The target is phosphoserine phosphatase from Burkholderiales, an enzyme that converts phosphoserine to serine. The site on it is a surface of helices and loops, mixing nonpolar patches with charged side chains.

Target sequence: MTRLVLQAPDLDSERVAPILALARPQREEGVTETVLRLHGVADDEATRIAVRDTAFEMGIDAAFIPDEFLLSSWKALVMDMDSTMINIECIDEIAGMINRKAEVSEITESAMRGEIDFKESLRRRVALLEGTPVDALSRVYAERLQLNPGAERLIATVHAAGLKTLLVSGGFTFFTDRVRNRLQLTAAYSNTLAEADGHLTGKLVGDILDAEAKATHLRAFVAKYDAQPSQAIALGDGANDLKMMAAAGMGVAYHAKPVVRHTASQALNVSGLDGMLAWFDDVSA

Starting minibinder, 94 residues: GLEELMKKVDELNEDYEKVKDGGKEEKEKLKKKVRKVQDMALKILKENIKTIDEKTFSFLKDLYVAGFDLVNAKTDRQLEEHMEAMKNSLKRYR

A model of the two together, with the target as the first chain:
Amino acid sequence: MTRLVLQAPDLDSERVAPILALARPQREEGVTETVLRLHGVADDEATRIAVRDTAFEMGIDAAFIPDEFLLSSWKALVMDMDSTMINIECIDEIAGMINRKAEVSEITESAMRGEIDFKESLRRRVALLEGTPVDALSRVYAERLQLNPGAERLIATVHAAGLKTLLVSGGFTFFTDRVRNRLQLTAAYSNTLAEADGHLTGKLVGDILDAEAKATHLRAFVAKYDAQPSQAIALGDGANDLKMMAAAGMGVAYHAKPVVRHTASQALNVSGLDGMLAWFDDVSA
Amino acid sequence: GLEELMKKVDELNEDYEKVKDGGKEEKEKLKKKVRKVQDMALKILKENIKTIDEKTFSFLKDLYVAGFDLVNAKTDRQLEEHMEAMKNSLKRYR
């Protein structure tokens, strides 16, 4: 059977009522003031879509979860970094340190208009960073980068349950290495900014980490730990996470672009990263 | 399938040129056609995501994003920008 888990920081009956009308639960369980479980819900595709759309409009996270859902049954958590585990897009903040943020944004907008692809967009944005002192990266890390809400609790909890953790990012090794160390993650992969004489050269080292590369890293990572992709949770916010999410047993969209939240297995739209822990029976609220 | 989707995108581009200087009613009719294209793109993407090649993946993803933005456009400038994004998606795919 399937249950529906509803959560929000300020969960109230008026906002929940339209969701109840759609899901038609047999039983309600108030887990906490912020988490409501609905048992015996309608689970067809049309109902899932209507419930998720309505919950999104009401500012409530809604997840359709199988009964007896255990975190300890999973083997890996694979995560994007920029705008997922951390609050910023690192390339934008580096550009800000040298007053080139508007130029970077213009290239991003060109890619959004379909004029250039992801790899070309990244190459052009990185090229604008040529001549940036490497110290600017340290300043971005110290002054701008913050873990998104619930990141530390999520990682501590999944590690305690025995999961291996992988950070895989279209961002940069300077930041992924530091986030990996801070959270004691098992591994991290990302792009490398080329440096010469204490300055960025405006070039990347090696191949660009795209959507297919993220999925490939997920598959290799779980295989290294004698697990299957179906035993991995994949977490991200952007379209370049979609292939990784599809390769995983469960894809989780975090404050994500519409195409991502509509494609992923589950979404967190209002909760912090640790909101996904409410889905598991063996995790204390 | 994919061939039919591409044909519908061509039709949308033609329809836009006919109604771009038109009123609200004509533009809302266009948006209804865009929603159908958007839904078709998402369906193909979800059904094939595990096996789809990178070029087709990018096309379907970009098409969905442009359609979403187009349906939610508030101004004629936004409408034009997102129609151009949709056109460019197909152009790059071909």

The binder's third helix lies across target Ala211, Ala239, Leu242, Lys243, Pro258, Val259 and His262. The preceding loop meets target Ala246, and the fourth helix covers target Arg113 to Asp117. All structures and effects on binding here are computed, not measured. Each step makes one or more swaps in the parent sequence, the best design so far.

What does Lys46Thr + Ile52Tyr do? It is predicted to destabilize the complex and is dropped. In the parent, Lys46 on the second helix grazes target Glu45, His262 and Thr263, while the backbone of loop residue Ile52 hydrogen-bonds to target Lys243. The variant cannot be placed reliably on the target, so its contacts are unknown, and neither swap can be singled out.

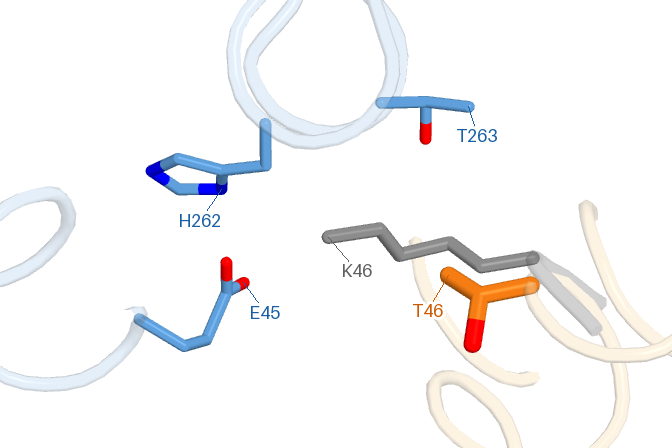
Lys46Thr, overlaid on the parent's pose near target Glu45, His262 and Thr263, with the old side chain gray, the new one orange and target residues blue. Each close-up shows one of several predicted models, with close polar atoms joined by dashes; a bond that most other predictions lack is treated as absent in the text.

How does Lys61Thr, in the third helix, fare? Predicted binding is greatly improved, and the swap is kept. Both side chains rest against target Ala239. Threonine probably fits this largely nonpolar spot better than a long lysine, whose charge is costly to shield from water.

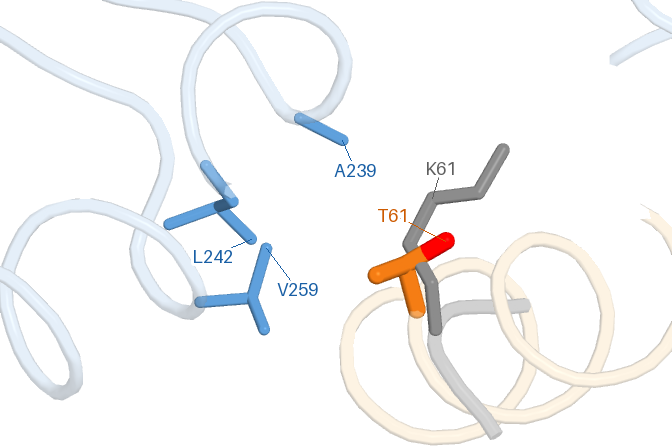
Lys61Thr beside target Ala239, Leu242 and Val259.

What follows from Lys50Leu + Ser58Glu? The pair is predicted to strengthen binding greatly, and both join the parent sequence. In the binder's loop, Lys50 touches target Ala246, whereas Leu50 also reaches Ala247, a plausible hydrophobic match. In the third helix, Ser58 has no lasting partner, and Glu58 sits near the similarly negative target Asp117. The leucine looks more helpful, but this step cannot divide the credit.

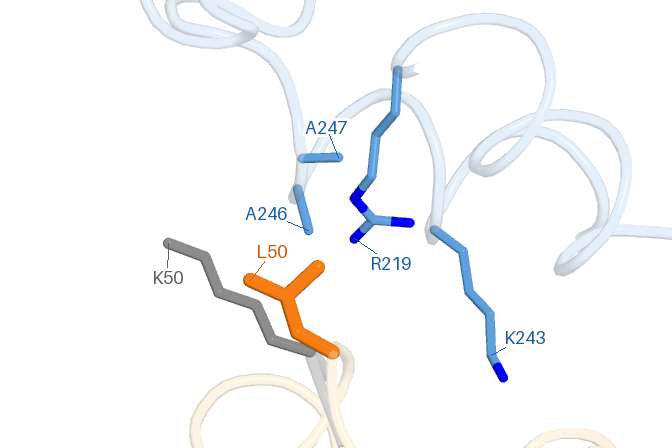
Lys50Leu among target Arg219, Lys243, Ala246 and Ala247.

What happens with Ala85Arg, in the fourth helix? The variant is predicted to bind worse, so alanine stays. Ala85 lies against target Arg113. Arginine retains that contact, adds packing with target Met112 and hydrogen-bonds to its backbone. Bringing positive charges together may cost more than these additions return.

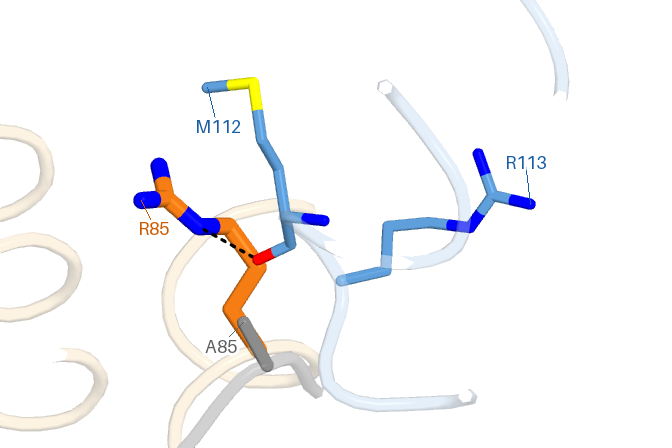
Ala85Arg next to target Met112 and Arg113.

How does the third helix take Val65Asp? The swap is predicted to stabilize the complex and is carried forward. Valine simply touches target Val259, while aspartate also hydrogen-bonds to its backbone, probably satisfying an exposed amide. Nearby, binder Lys46 gains a hydrogen bond to the backbone of target His262, and binder Thr61 and Tyr64 gain packing against target Val259 and His262, respectively.

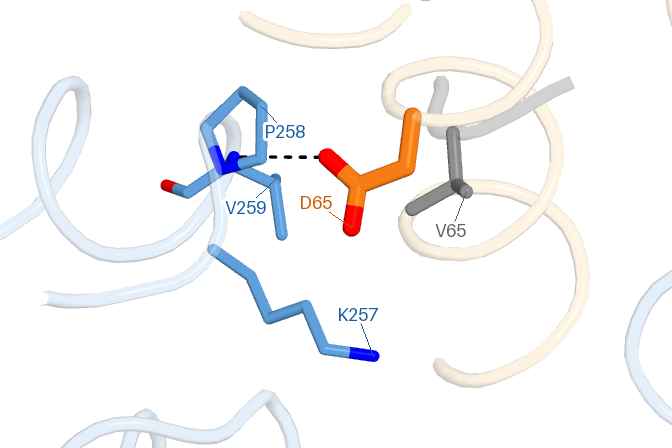
Val65Asp with target Lys257, Pro258 and Val259.

What about Phe68Ile, a turn further along? Predicted binding is reduced, and phenylalanine is retained. Its ring spans target Pro258 and His262, whereas isoleucine reaches only the proline, and binder Lys46 loses its hydrogen bond. A flat aromatic face seems to suit these target rings better than a short, branched chain.

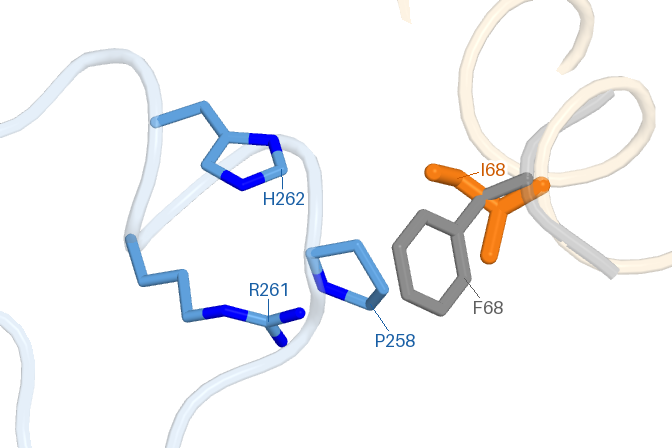
Phe68Ile facing target Pro258, Arg261 and His262.

Does Leu50Val, in the loop, make a difference? Predicted binding is essentially unchanged, and the parent sequence stands. Leucine covers target Ala246 and Ala247, while the shorter valine makes no persistent contact. That packing therefore seems dispensable, and the earlier paired gain may owe more to removing Lys50 or introducing Glu58.

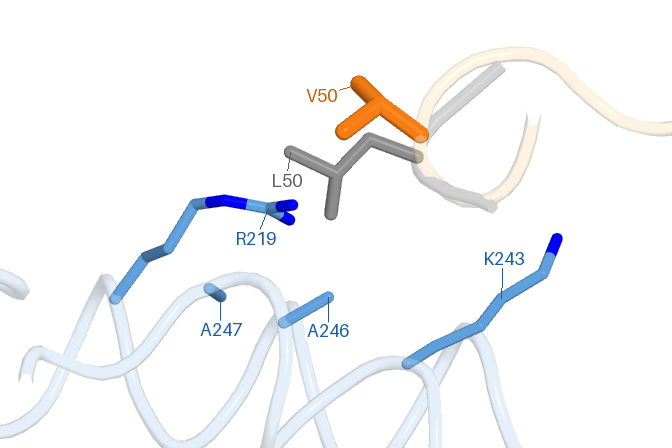
Leu50Val near target Arg219, Lys243, Ala246 and Ala247.

What is the effect of His82Tyr, in the fourth helix? The variant is predicted to bind about as well and is not adopted. Neither ring engages the target consistently, which probably explains the indifference.

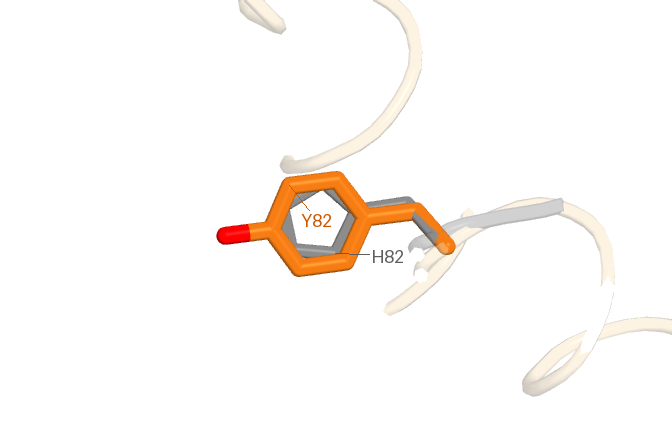
His82Tyr, with no target residue close enough to be drawn.

How does Leu42Gln, in the second helix, compare? Predicted binding stays about level, so leucine remains. Leu42 only brushes target Val259, His262 and Thr263. Glutamine hydrogen-bonds to the His262 backbone, but binder Lys46 loses its own bond there, so one donor may merely replace another.

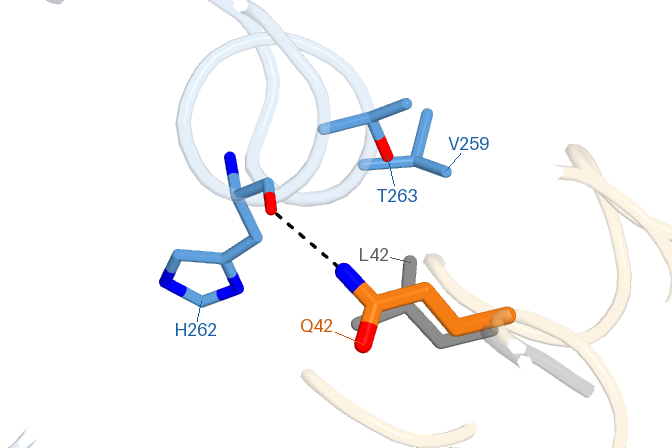
Leu42Gln alongside target Val259, His262 and Thr263.

What comes of Thr61Val? It is predicted to weaken binding, and threonine stays. Thr61 contacts target Ala239 and Val259, but valine keeps only Ala239. Binder Phe57 also loses target Ala239 and the Lys46 hydrogen bond disappears, although binder Arg92 picks up target Glu115. Since valine is about the size of threonine, the hydroxyl appears to matter, though no hydrogen bond from it to the target is seen.

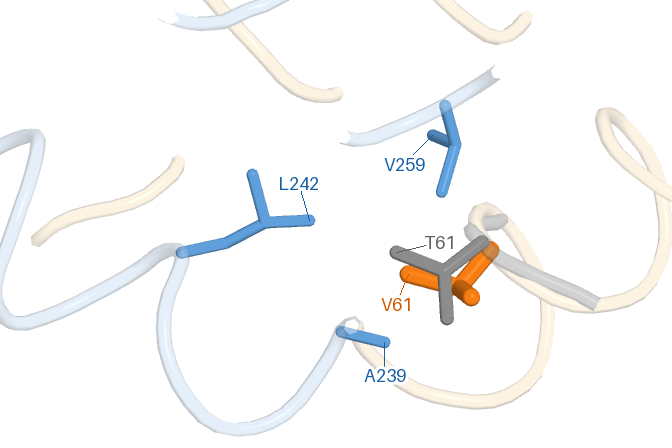
Thr61Val beside target Ala239, Leu242 and Val259.

Where does Glu58Tyr leave the design? Predicted binding is about the same, and the parent is kept. In this parent, Glu58 hydrogen-bonds to the backbone of target Phe118 while lying near Asp117. Tyrosine only skims target Phe118, Ala211, Ala239 and Asn240. Relief from charge repulsion may offset the lost bond.

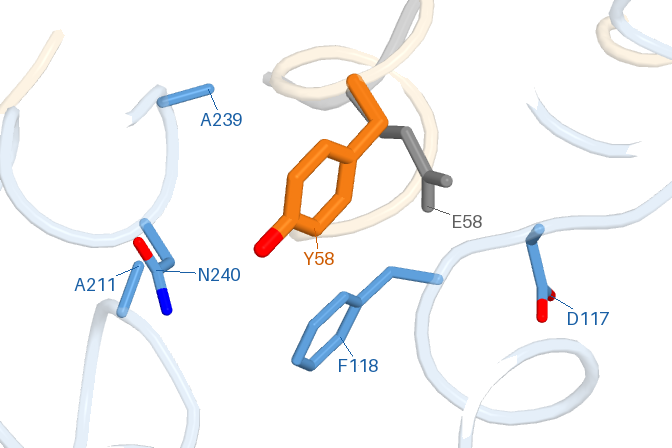
Glu58Tyr amid target Asp117, Phe118, Ala211, Ala239 and Asn240.

What does Leu45Phe + Glu58His bring? The pair is predicted to destabilize the complex severely and is discarded. Binder Leu45, in the second helix, lightly touches target Leu242, Val259 and Thr263, while phenylalanine presses against Leu242 and Thr263. His58 gives up the bond to target Phe118 and finds no stable partner. Binder Lys46 and Asn88 lose their hydrogen bonds to the target backbone, and Thr61 loses target Ala239, though Arg92 gains target Glu115. The larger ring might shift the binder, but either swap could be responsible.

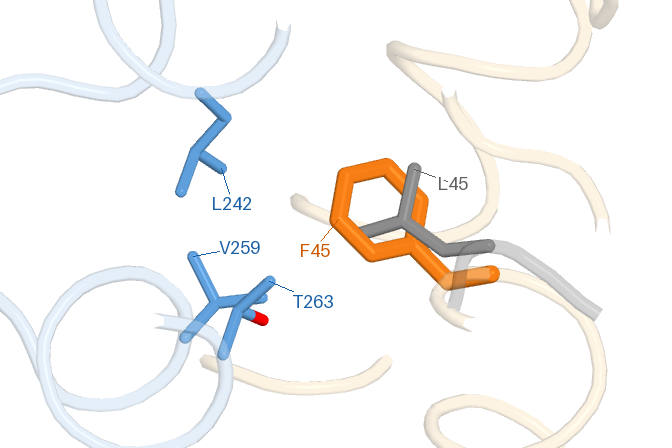
Leu45Phe with target Leu242, Val259 and Thr263.

How is Leu42Arg received? It leaves predicted binding roughly unchanged and is not taken forward. Arginine turns leucine's glancing contact with target His262 into packing, while the Lys46 hydrogen bond is again lost. Both swaps at binder position 42 shed that bond without evident cost, so its loss alone is unlikely to explain the setbacks elsewhere.

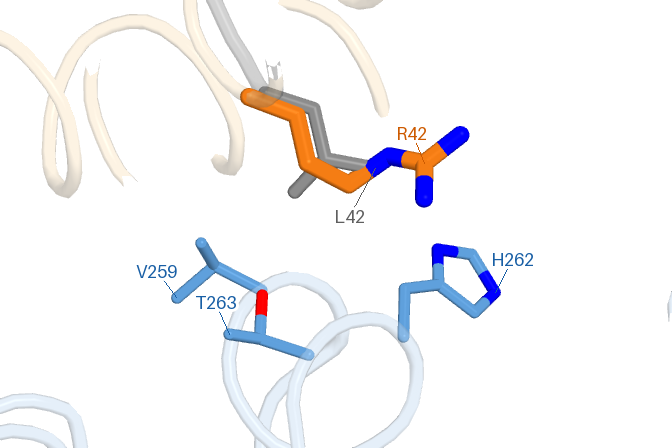
Leu42Arg near target Val259, His262 and Thr263.

What results from Arg92Val, in the fourth helix? The complex is predicted to be about as stable, and arginine stays. Arg92 lies along target Gly114, Ile116 and Asp117 and hydrogen-bonds to the Gly114 backbone, whereas valine touches only Glu115. Contacts made by a flexible side chain near the binder's end may be worth little overall.

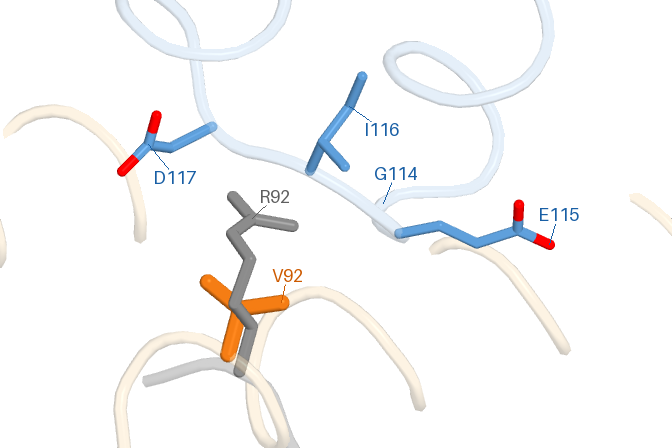
Arg92Val by target Gly114, Glu115, Ile116 and Asp117.

How does Asp53Ser + Phe68Tyr turn out? Predicted binding is little changed, and neither swap is kept. At binder loop position 53, both residues just graze target Lys243. Tyr68 preserves the packing against target Pro258 and His262 and adds a hydrogen bond to Arg261. This fits the idea that the ring is what counts, although the swaps could mask each other.

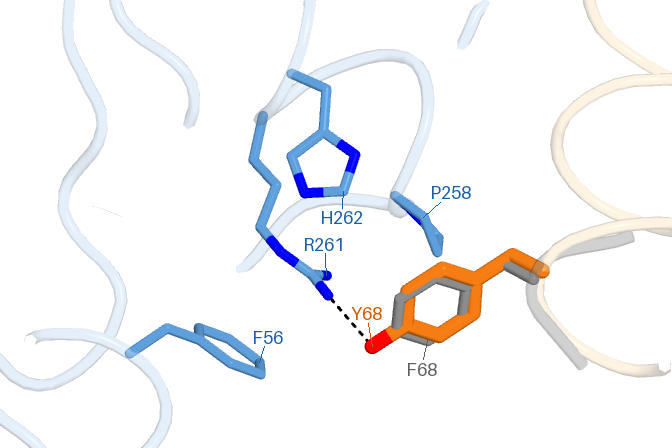
Phe68Tyr with target Phe56, Pro258, Arg261 and His262.

The best design of the series carries Lys50Leu + Ser58Glu + Lys61Thr + Val65Asp. It is predicted to bind far better than the start, with a confidently modelled interface.

Its sequence: GLEELMKKVDELNEDYEKVKDGGKEEKEKLKKKVRKVQDMALKILKENILTIDEKTFEFLTDLYDAGFDLVNAKTDRQLEEHMEAMKNSLKRYR

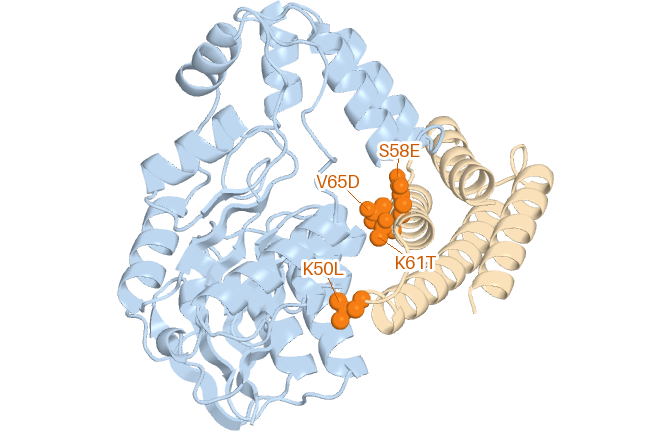
The whole final complex, with the target pale blue, the binder pale orange and side chains that differ from the start as orange spheres.

Against this target, the predictions favor an interface built on the binder's third helix: a small, hydroxyl-bearing threonine at 61, an aspartate at 65 to bond with the backbone of target Val259, and an aromatic ring at 68 over target Pro258 and His262. Binder Ile49, Phe57 and Tyr64 add broad packing and Asn88 a hydrogen bond, though none is varied here. Leu50 and Glu58 are favored as a pair, with valine at 50 or tyrosine at 58 serving about equally well. Binder positions 42, 82 and 92 tolerate the swaps tried.

The predictions disfavor lysine or valine at binder position 61, isoleucine at 68, and arginine at 85 beside target Arg113. They also argue against combining Thr46 with Tyr52 and, especially, Phe45 with His58.